Editing a nanobody against a DUF3168 domain-containing protein

The target is a DUF3168 domain-containing protein from Bacillota, a large group of bacteria. "DUF" marks a domain whose function was unknown when the family was named, and the sequence used here may be a single domain of a longer protein.

Target sequence: MYDINLELRDILKQIDGVNVCFAYPDNFNKLPAIAYYTLTDKGSMSYDNTVVTNDTTVQIDIYADYPQTCFELSERVYKLLTDNEYYHEMTMDVPNPDDKSIKHKTMRFTKVVERND

The binder is a nanobody, a single antibody domain that reaches its target mostly through three loops, CDR1, CDR2 and CDR3. Both chains are numbered straight through from their first residue, so the nanobody numbers do not follow an antibody scheme.

Starting nanobody sequence: QVQLVESGGGLVQPGGSLRLSCAASGITLSRNWVGWYRQAPGKQRELVARSTSDDYTRYADSVKGRFTISRDNDKSTVYLQMNSLKPEDTAVYYCNIIFRDPELGGLVRSWGQGTQVTVSS

The site on the target combines several surfaces. Strand residues Tyr87, His88 and Glu89 lie beside a second stretch, Thr110, Val112 and Glu114. A loop with Thr50 and Val51 leads into Thr53, and a helix contributes Tyr78, Lys79, Thr82 and Asp83. Acidic side chains are common here (Asp55, Asp83, Glu85, Glu89, Glu114), with aromatic and small hydrophobic residues between them.

The starting nanobody answers with both kinds of chemistry. Its Arg50 and Arg58 form salt bridges with target Glu85, its Arg100 does so with target Glu89, and its Trp33 and Leu107 pack against target Tyr87. The structures are modelled, and each verdict on binding is a prediction read from the modelled interface, not a measurement. Each trial is judged against the parent sequence, the best design so far.

Trial 1 makes two edits, Trp33 to Phe in CDR1 and Tyr56 to Phe in CDR2. Predicted affinity is higher, and both edits are carried forward. Phe33 packs on the same target residues as Trp33 did: Glu85, Tyr86, Tyr87 and Val112. Phe56 still packs on target Asp83. Elsewhere, the side chain of binder Thr52 gains a hydrogen bond to the backbone of target Thr82, and binder Ile98 now packs on target Val112. Both edits keep an aromatic ring while removing a polar group that had no recorded hydrogen bond to the target, which may be why they are tolerated. The trial cannot say which one helps.

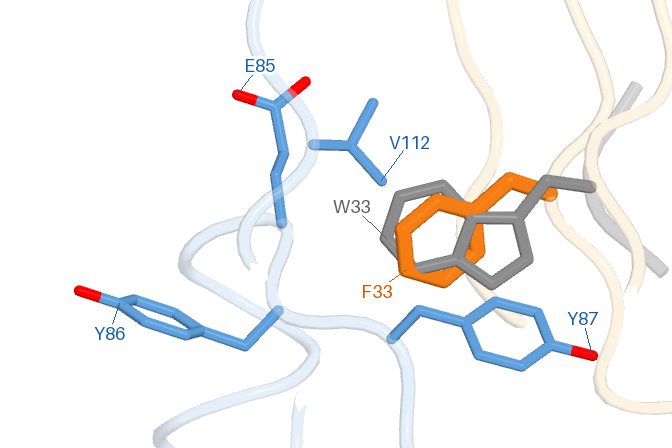
Close-up of the Trp33 to Phe edit, with the old side chain in gray, the new one in orange, and target residues Glu85, Tyr86, Tyr87 and Val112 in blue. Here and below, any dashes link polar atoms that lie close in one sampled model; the text counts only contacts that most of the models share.

Trial 2 edits two CDR3 residues, Phe99 to Val and Leu104 to Asp. Predicted affinity is far lower, so the parent sequence stays. In the parent, Phe99 makes only slight contact with target Tyr87, and Leu104 only slight contact with target Met45. The model gives the variant no placement reliable enough to compare contacts. Asp brings a negative charge to a spot where a hydrophobic side chain sat near Met45, which is a plausible part of the problem. Still, such light contacts do not account for so large a fall, and the two edits are not separated.

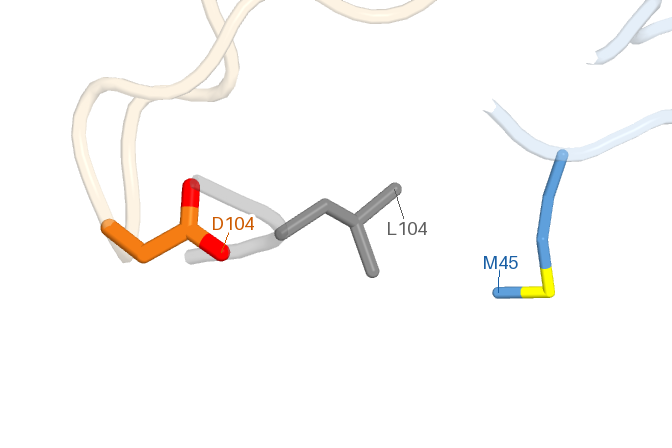
Close-up of the Leu104 to Asp edit, laid onto the earlier design's pose, with target residue Met45.

Trial 3 is a single edit in CDR2, Phe56 to Ser. The result is a large drop in predicted affinity, and Phe56 is kept. In the parent, the Phe56 ring packs on target Asp83, at the helix. Ser is small and polar, so it probably cannot replace that packing surface. The variant's own contacts cannot be read with confidence, but because this edit stands alone, the predicted loss belongs to position 56.

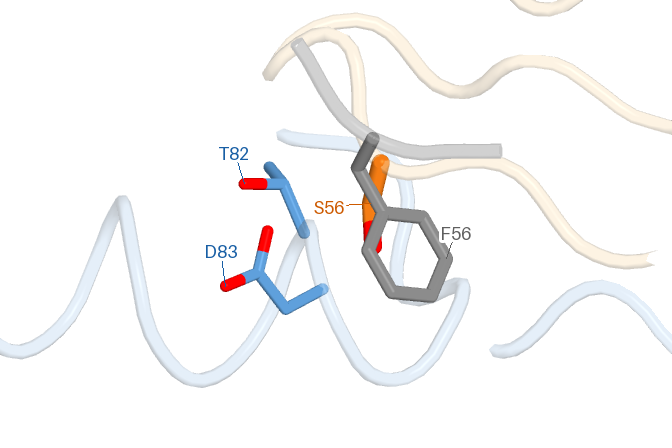
Close-up of the Phe56 to Ser edit, laid onto the earlier design's pose, with target residues Thr82 and Asp83.

Trial 4 pairs Arg100 to Ile with Leu107 to Asn, both in CDR3. Predicted affinity falls a long way, and neither edit is kept. Arg100 does several jobs in the parent: it forms a salt bridge with target Glu89, packs on Glu89 and Tyr87, and makes a hydrogen bond to Tyr87 through its own backbone, although it also sits near the like charge of target Lys42. Leu107 packs on target Tyr87 and Thr110. Asn would put a polar group where Leu offers a hydrophobic one, which may contribute. With both residues changed and no dependable model of the variant, the loss cannot be divided between them.

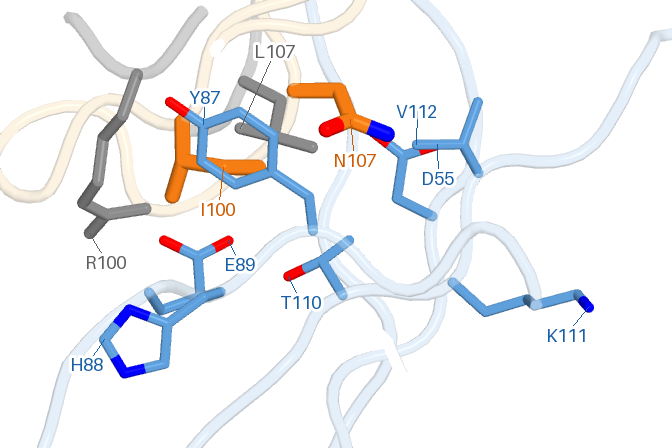
Close-up of the Leu107 to Asn and Arg100 to Ile edits, laid onto the earlier design's pose, with target residues Asp55, Tyr87, His88, Glu89, Thr110, Lys111 and Val112.

Trial 5 changes one CDR3 residue, Ser110 to Thr. Predicted affinity is far lower, and the parent sequence is unchanged. This is a small edit, adding one methyl group and keeping the hydroxyl. In the parent, Ser110 makes only passing contact with target Asn49 and Thr50. Those contacts do not explain a fall of this size, and the variant has no trustworthy placement that might.

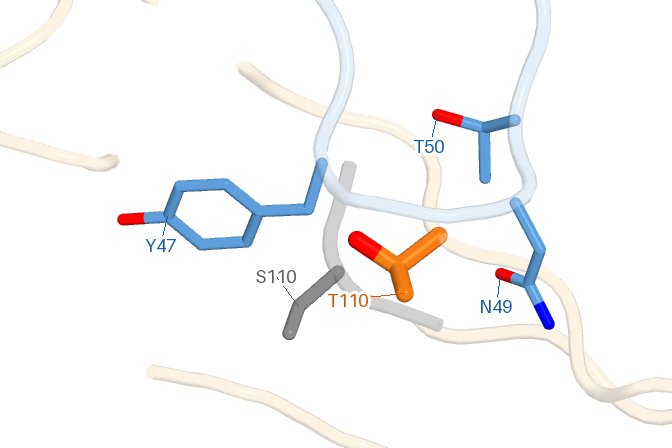
Close-up of the Ser110 to Thr edit, with target residues Tyr47, Asn49 and Thr50.

Trial 6 combines Asn32 to Tyr in CDR1 with Thr52 to Leu in CDR2. It fares much worse by prediction, and both original residues remain. Asn32 hydrogen-bonds to target Tyr87. Thr52 packs on target Glu85, and its side chain hydrogen-bonds to the backbone of target Thr82. Leu has no polar group in its side chain, so it cannot make that last bond, a likely cost. How much the bulkier Tyr32 adds to the loss is unknown, since the edits are tested only together.

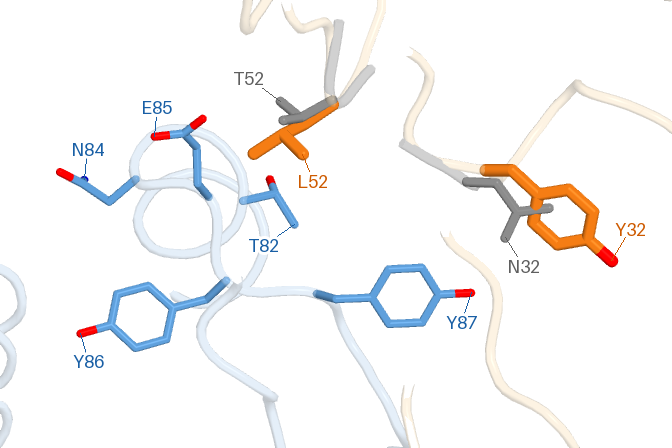
Close-up of the Thr52 to Leu and Asn32 to Tyr edits, laid onto the earlier design's pose, with target residues Thr82, Asn84, Glu85, Tyr86 and Tyr87.

Trial 7 brings together Arg58 to Ser in CDR2 and Ser110 to Lys in CDR3. Predicted affinity is again far lower, and the pair is dropped. Arg58 packs on target Glu85 and forms a salt bridge with it, while Ser110 lightly touches target Asn49 and Thr50. Ser is uncharged and short, so the bridge to Glu85 could not survive the first edit, which probably hurts. The second edit adds a long, charged side chain at 110, and its share of the loss is not isolated.

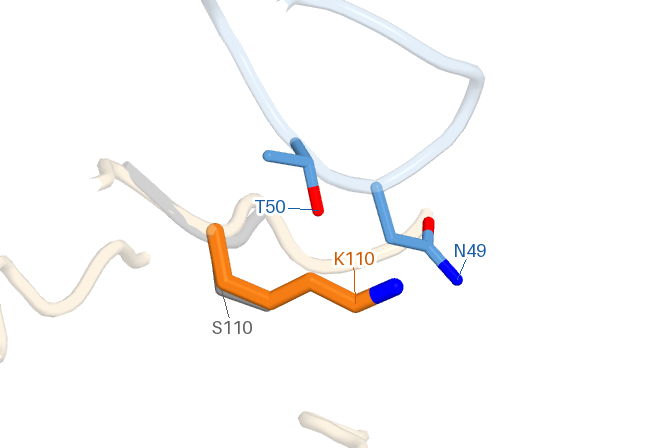
Close-up of the Ser110 to Lys edit, laid onto the earlier design's pose, with target residues Asn49 and Thr50.

Trial 8 tries Arg58 to Lys in CDR2 alongside Leu107 to Arg in CDR3. The predicted outcome is a steep decline, and the parent sequence holds. Lys keeps the positive charge that Arg58 presents to target Glu85, so a simple loss of charge there is not the explanation. At 107, a charged side chain takes the place of the hydrophobic one that packs on target Tyr87 and Thr110. That swap looks unfavorable, but this trial alone cannot assign the blame.

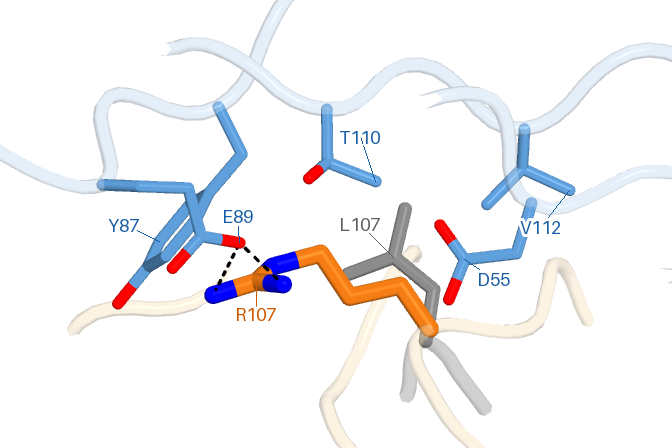
Close-up of the Leu107 to Arg edit, with target residues Asp55, Tyr87, Glu89, Thr110 and Val112.

Trial 9 edits neighbors in CDR3, Arg109 to Leu and Ser110 to Gly. Predicted affinity drops sharply, and both residues revert. Arg109 is busy in the parent: its backbone pairs with that of target Val51, and its side chain packs on Thr53, hydrogen-bonds to the backbone of Val113 and forms a salt bridge with Glu114. Leu can still pack, but its side chain can neither bridge to Glu114 nor hydrogen-bond, which may be costly. The accompanying change to Gly leaves the cause unresolved.

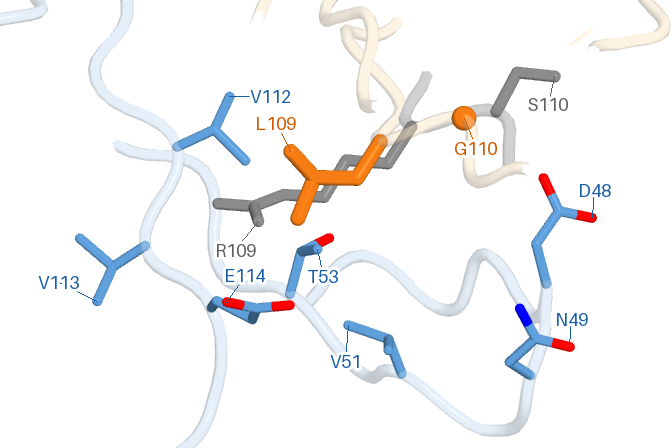
Close-up of the Arg109 to Leu and Ser110 to Gly edits, with target residues Asp48, Asn49, Val51, Thr53, Val112, Val113 and Glu114.

Trial 10 pairs Phe33 to Met in CDR1 with Leu107 to Ile in CDR3. Predicted affinity is far lower, and the parent sequence carries on. Phe33 packs on target Glu85, Tyr86, Tyr87 and Val112, and Leu107 on Tyr87 and Thr110. Both replacements are hydrophobic, so polarity is not the issue. Met does lack the aromatic ring, and Ile is branched differently from Leu, so a poorer fit at either place is possible. The contacts of the variant are too uncertain to show which matters.

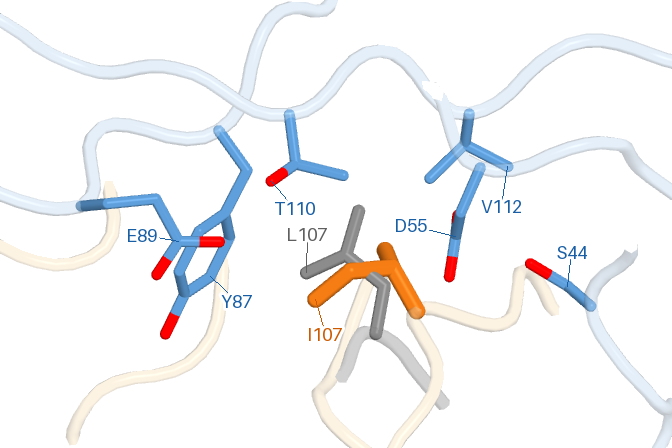
Close-up of the Leu107 to Ile edit, with target residues Ser44, Asp55, Tyr87, Glu89, Thr110 and Val112.

Trial 11 makes the edits Thr57 to Ala in CDR2 and Arg109 to Tyr in CDR3. Predicted affinity is higher, and the parent sequence now includes both. Position 57 has no steady contact with the target before or after. At 109, the Arg contacts with the Val51 and Val113 backbones and the salt bridge to Glu114 disappear. Tyr109 instead packs on target Val51, Thr53, Val112 and Glu114, and hydrogen-bonds to Glu114. The whole pose shifts: binder Arg45 now packs on target Thr50, Phe33 and Ile98 lose their contact with Val112, and Arg100 moves away from the like charge of Lys42. Tyr can offer both a ring and a polar group, which may suit this mixed surface, though the two edits are not tested apart.

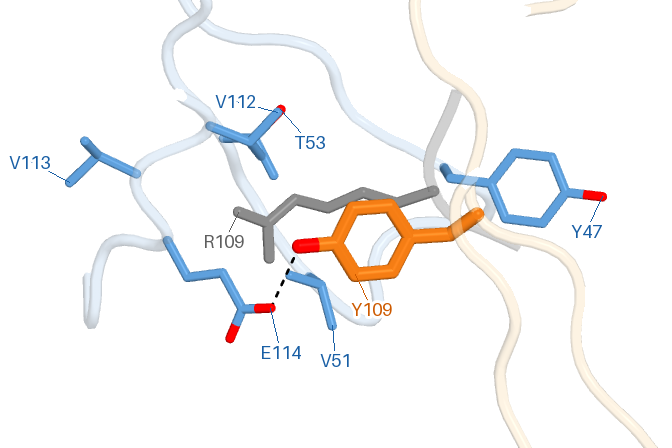
Close-up of the Arg109 to Tyr edit, with target residues Tyr47, Val51, Thr53, Val112, Val113 and Glu114.

Trial 12 changes Phe56 to Leu in CDR2 and Leu107 to Met in CDR3. A large fall in predicted affinity follows, and neither edit stays. In the new parent, Phe56 still packs on target Asp83, while Leu107 packs on Tyr87, Thr110 and Val112. Leu and Met are both hydrophobic, so keeping that character is not enough for this pair. Losing the ring at 56 may be part of it, but the trial does not separate the positions.

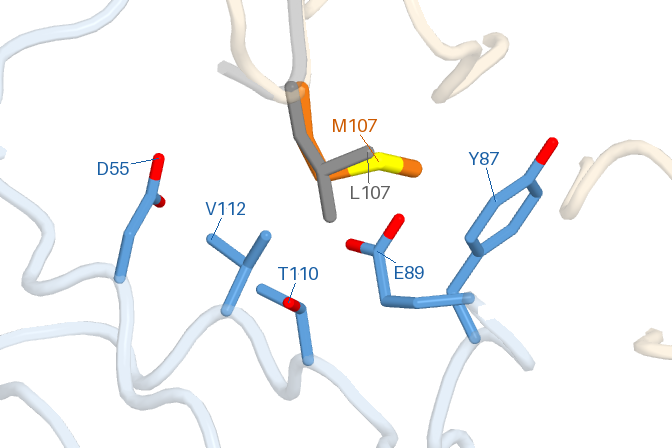
Close-up of the Leu107 to Met edit, with target residues Asp55, Tyr87, Glu89, Thr110 and Val112.

Trial 13 replaces two aromatic residues, Phe33 to Leu in CDR1 and Phe56 to Ile in CDR2. Predicted affinity is far lower, and both Phe residues are retained. Phe33 packs on target Glu85, Tyr86 and Tyr87, and Phe56 on target Asp83. Both edits swap a flat ring for an aliphatic side chain, so the loss of aromatic surface is a reasonable inference, with the share of each position left open.

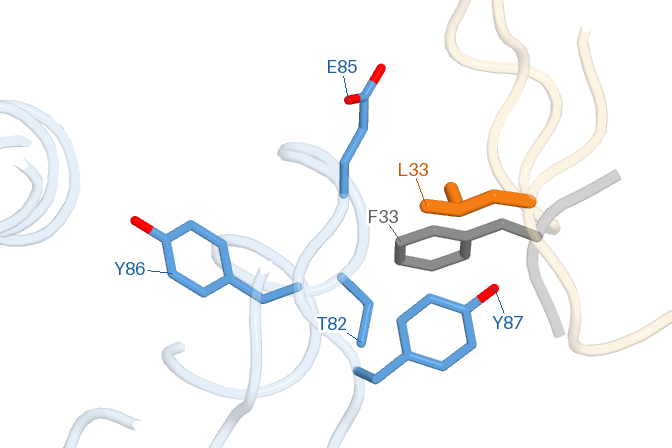
Close-up of the Phe33 to Leu edit, with target residues Thr82, Glu85, Tyr86 and Tyr87.

Trial 14 tests Leu107 to Arg in CDR3 by itself. The prediction is much lower affinity, and Leu107 remains. Leu107 packs on target Tyr87, Thr110 and Val112, and Arg would bring a charge into that largely hydrophobic contact, a likely reason for the loss. With no second edit to share the blame, Arg at 107 is enough to cause a large predicted fall in this parent.

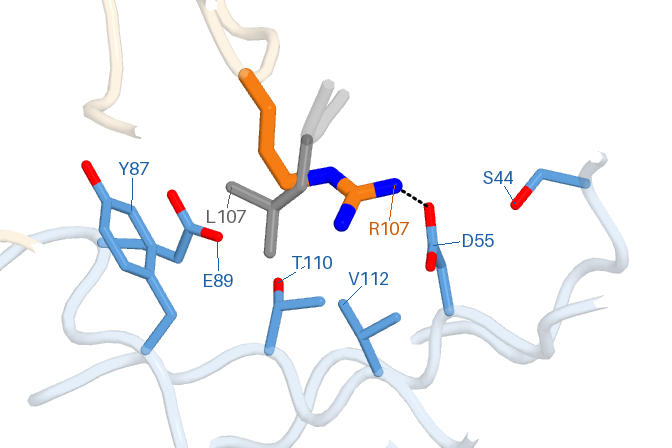
Close-up of the Leu107 to Arg edit, with target residues Ser44, Asp55, Tyr87, Glu89, Thr110 and Val112.

Trial 15 joins Phe56 to Asp in CDR2 with Arg100 to Gln in CDR3. Predicted affinity is far lower, and the parent sequence stands. Phe56 packs on target Asp83, so Asp there would set two negative charges near each other, a probable penalty. Gln100 would also lose the charge that Arg100 uses in its salt bridge with target Glu89. The trial does not show how much each edit contributes.

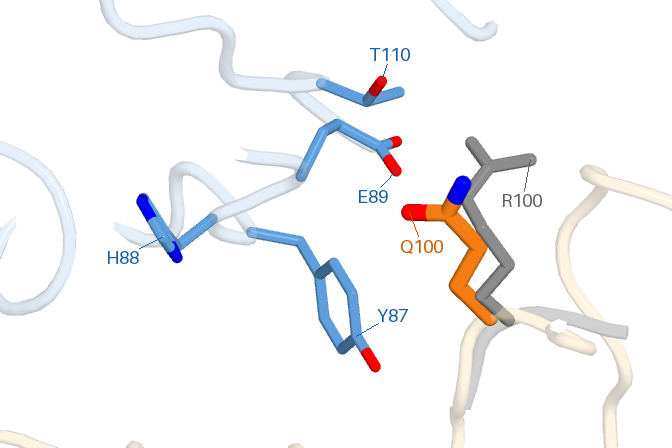
Close-up of the Arg100 to Gln edit, laid onto the earlier design's pose, with target residues Tyr87, His88, Glu89 and Thr110.

Trial 16 is one CDR1 edit, Arg31 to Gly. Predicted affinity is about the same, and the parent sequence keeps Arg31. The Arg side chain only skims target Tyr78, Tyr87 and His88, and Gly still skims the first two. A side chain that does so little at the interface can plausibly be removed at little cost.

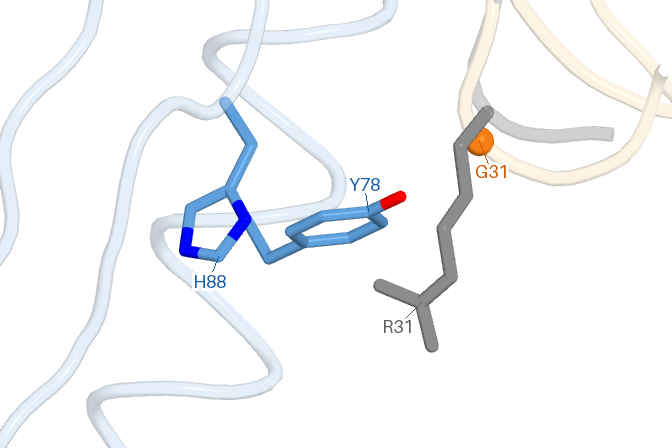
Close-up of the Arg31 to Gly edit, with target residues Tyr78 and His88.

Trial 17 makes a single CDR2 edit, Ser53 to Asn. Predicted affinity is higher, and Asn53 joins the parent sequence. Ser53 has only slight contact with target Asp83. Asn53 hydrogen-bonds to both Thr82 and Asp83 and packs on Thr82. Nearby, binder Asp55 gives up its salt bridge with target Lys79 but still packs on it, and no longer sits close to the like charge of Asp83. The longer, polar Asn side chain probably earns its place through the new hydrogen bonds at the helix.

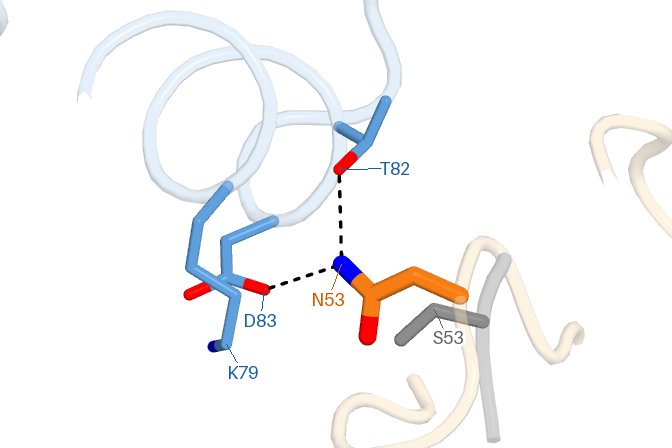
Close-up of the Ser53 to Asn edit, with target residues Lys79, Thr82 and Asp83.

Trial 18 returns to the same position with Asn53 to Thr. Predicted affinity is far lower, and Asn53 stays. Thr53 keeps only light contact with target Lys79, Thr82 and Asp83; the hydrogen bonds and the packing on Thr82 are gone, and binder Asp55 no longer packs on Lys79. Thr is polar but shorter than Asn and has no amide group, which may be why it cannot replace those contacts. Their loss fits the direction of the result, though perhaps not its full size.

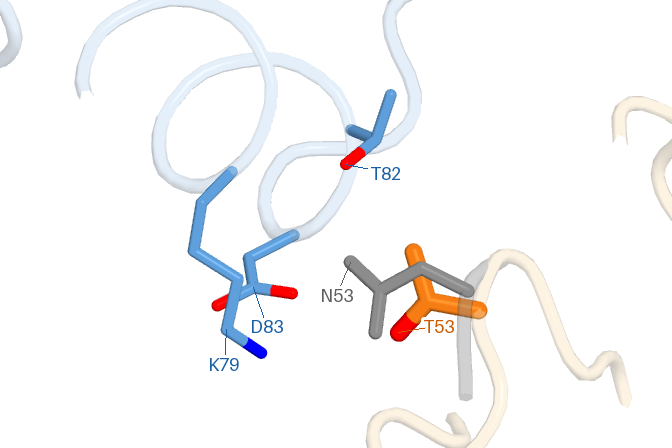
Close-up of the Asn53 to Thr edit, with target residues Lys79, Thr82 and Asp83.

Trial 19 edits CDR3 alone, Arg100 to Tyr. Predicted affinity is essentially unchanged, and the parent sequence keeps Arg100. Tyr100 retains the backbone hydrogen bond to target Tyr87 and the packing on Tyr87 and Glu89, but has no charge to continue the salt bridge with Glu89. Elsewhere, Phe33 regains contact with Val112, while Arg45 loses Thr50 and Tyr109 loses both Val112 and its hydrogen bond to Glu114. The retained packing may offset the lost charge.

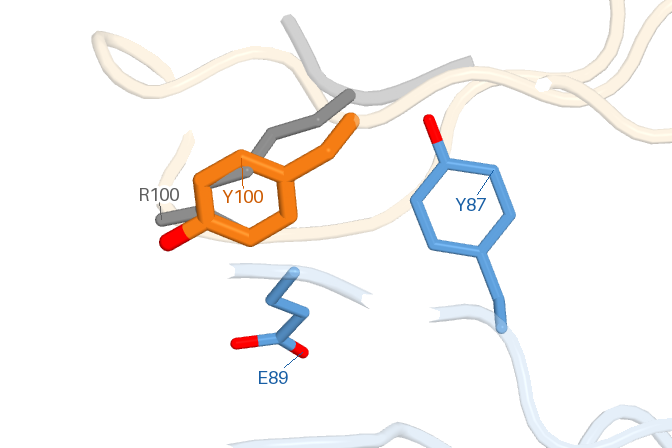
Close-up of the Arg100 to Tyr edit, with target residues Tyr87 and Glu89.

The best design is therefore the parent sequence set in trial 17. It differs from the start by Phe33, Asn53, Phe56, Ala57 and Tyr109. Its predicted affinity is far higher than that of the starting nanobody, and the modelled interface carries moderate confidence. Whether it binds in reality is unknown.

Final nanobody sequence: QVQLVESGGGLVQPGGSLRLSCAASGITLSRNFVGWYRQAPGKQRELVARSTNDDFARYADSVKGRFTISRDNDKSTVYLQMNSLKPEDTAVYYCNIIFRDPELGGLVYSWGQGTQVTVSS

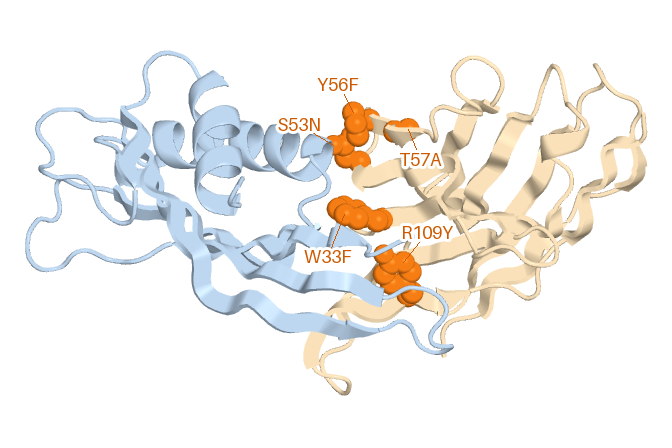
The whole final complex, with the target in pale blue, the binder in pale orange, and the side chains that differ from the start shown as orange spheres.

What does this target want from a binder? The predictions favor aromatic side chains at 33 and 56. Phe33 lies against target Glu85, Tyr86 and Tyr87, and Phe56 against Asp83. Ser at 56 fails on its own; Leu, Ile and Asp at 56, and Met and Leu at 33, fail only in pairs, so the case against them is weaker.

At 107 the predictions favor Leu, facing Tyr87 and Thr110. Arg is clearly disfavored there, while Asn, Ile and Met were tried only with other edits. At 53 they favor Asn, which can hydrogen-bond to Thr82 and Asp83 at the helix; Ser does less, and Thr is a poor substitute.

At 109, Tyr suits a surface that offers both packing and Glu114, although it arrived together with Ala57. Arg50 and Arg58 answer the acidic Glu85, and keeping them is the cautious choice: 50 was never varied, and 58 only alongside other edits. Arg100 pairs with Glu89, yet Tyr does about as well there, so packing may matter as much as charge. Asn32 and Thr52 supply hydrogen bonds and are also best left alone, on evidence from one paired trial.

Position 31 tolerates the loss of its side chain. Ser110 is the caution: it barely meets the target, yet even Thr is predicted to be costly, for reasons the contacts do not reveal. In short, the predictions favor rings and Leu against the strands, hydrogen-bonding groups at the helix, and positive charge near Glu85. They advise against charge at 107 and against assuming that a lightly touching residue is free to change.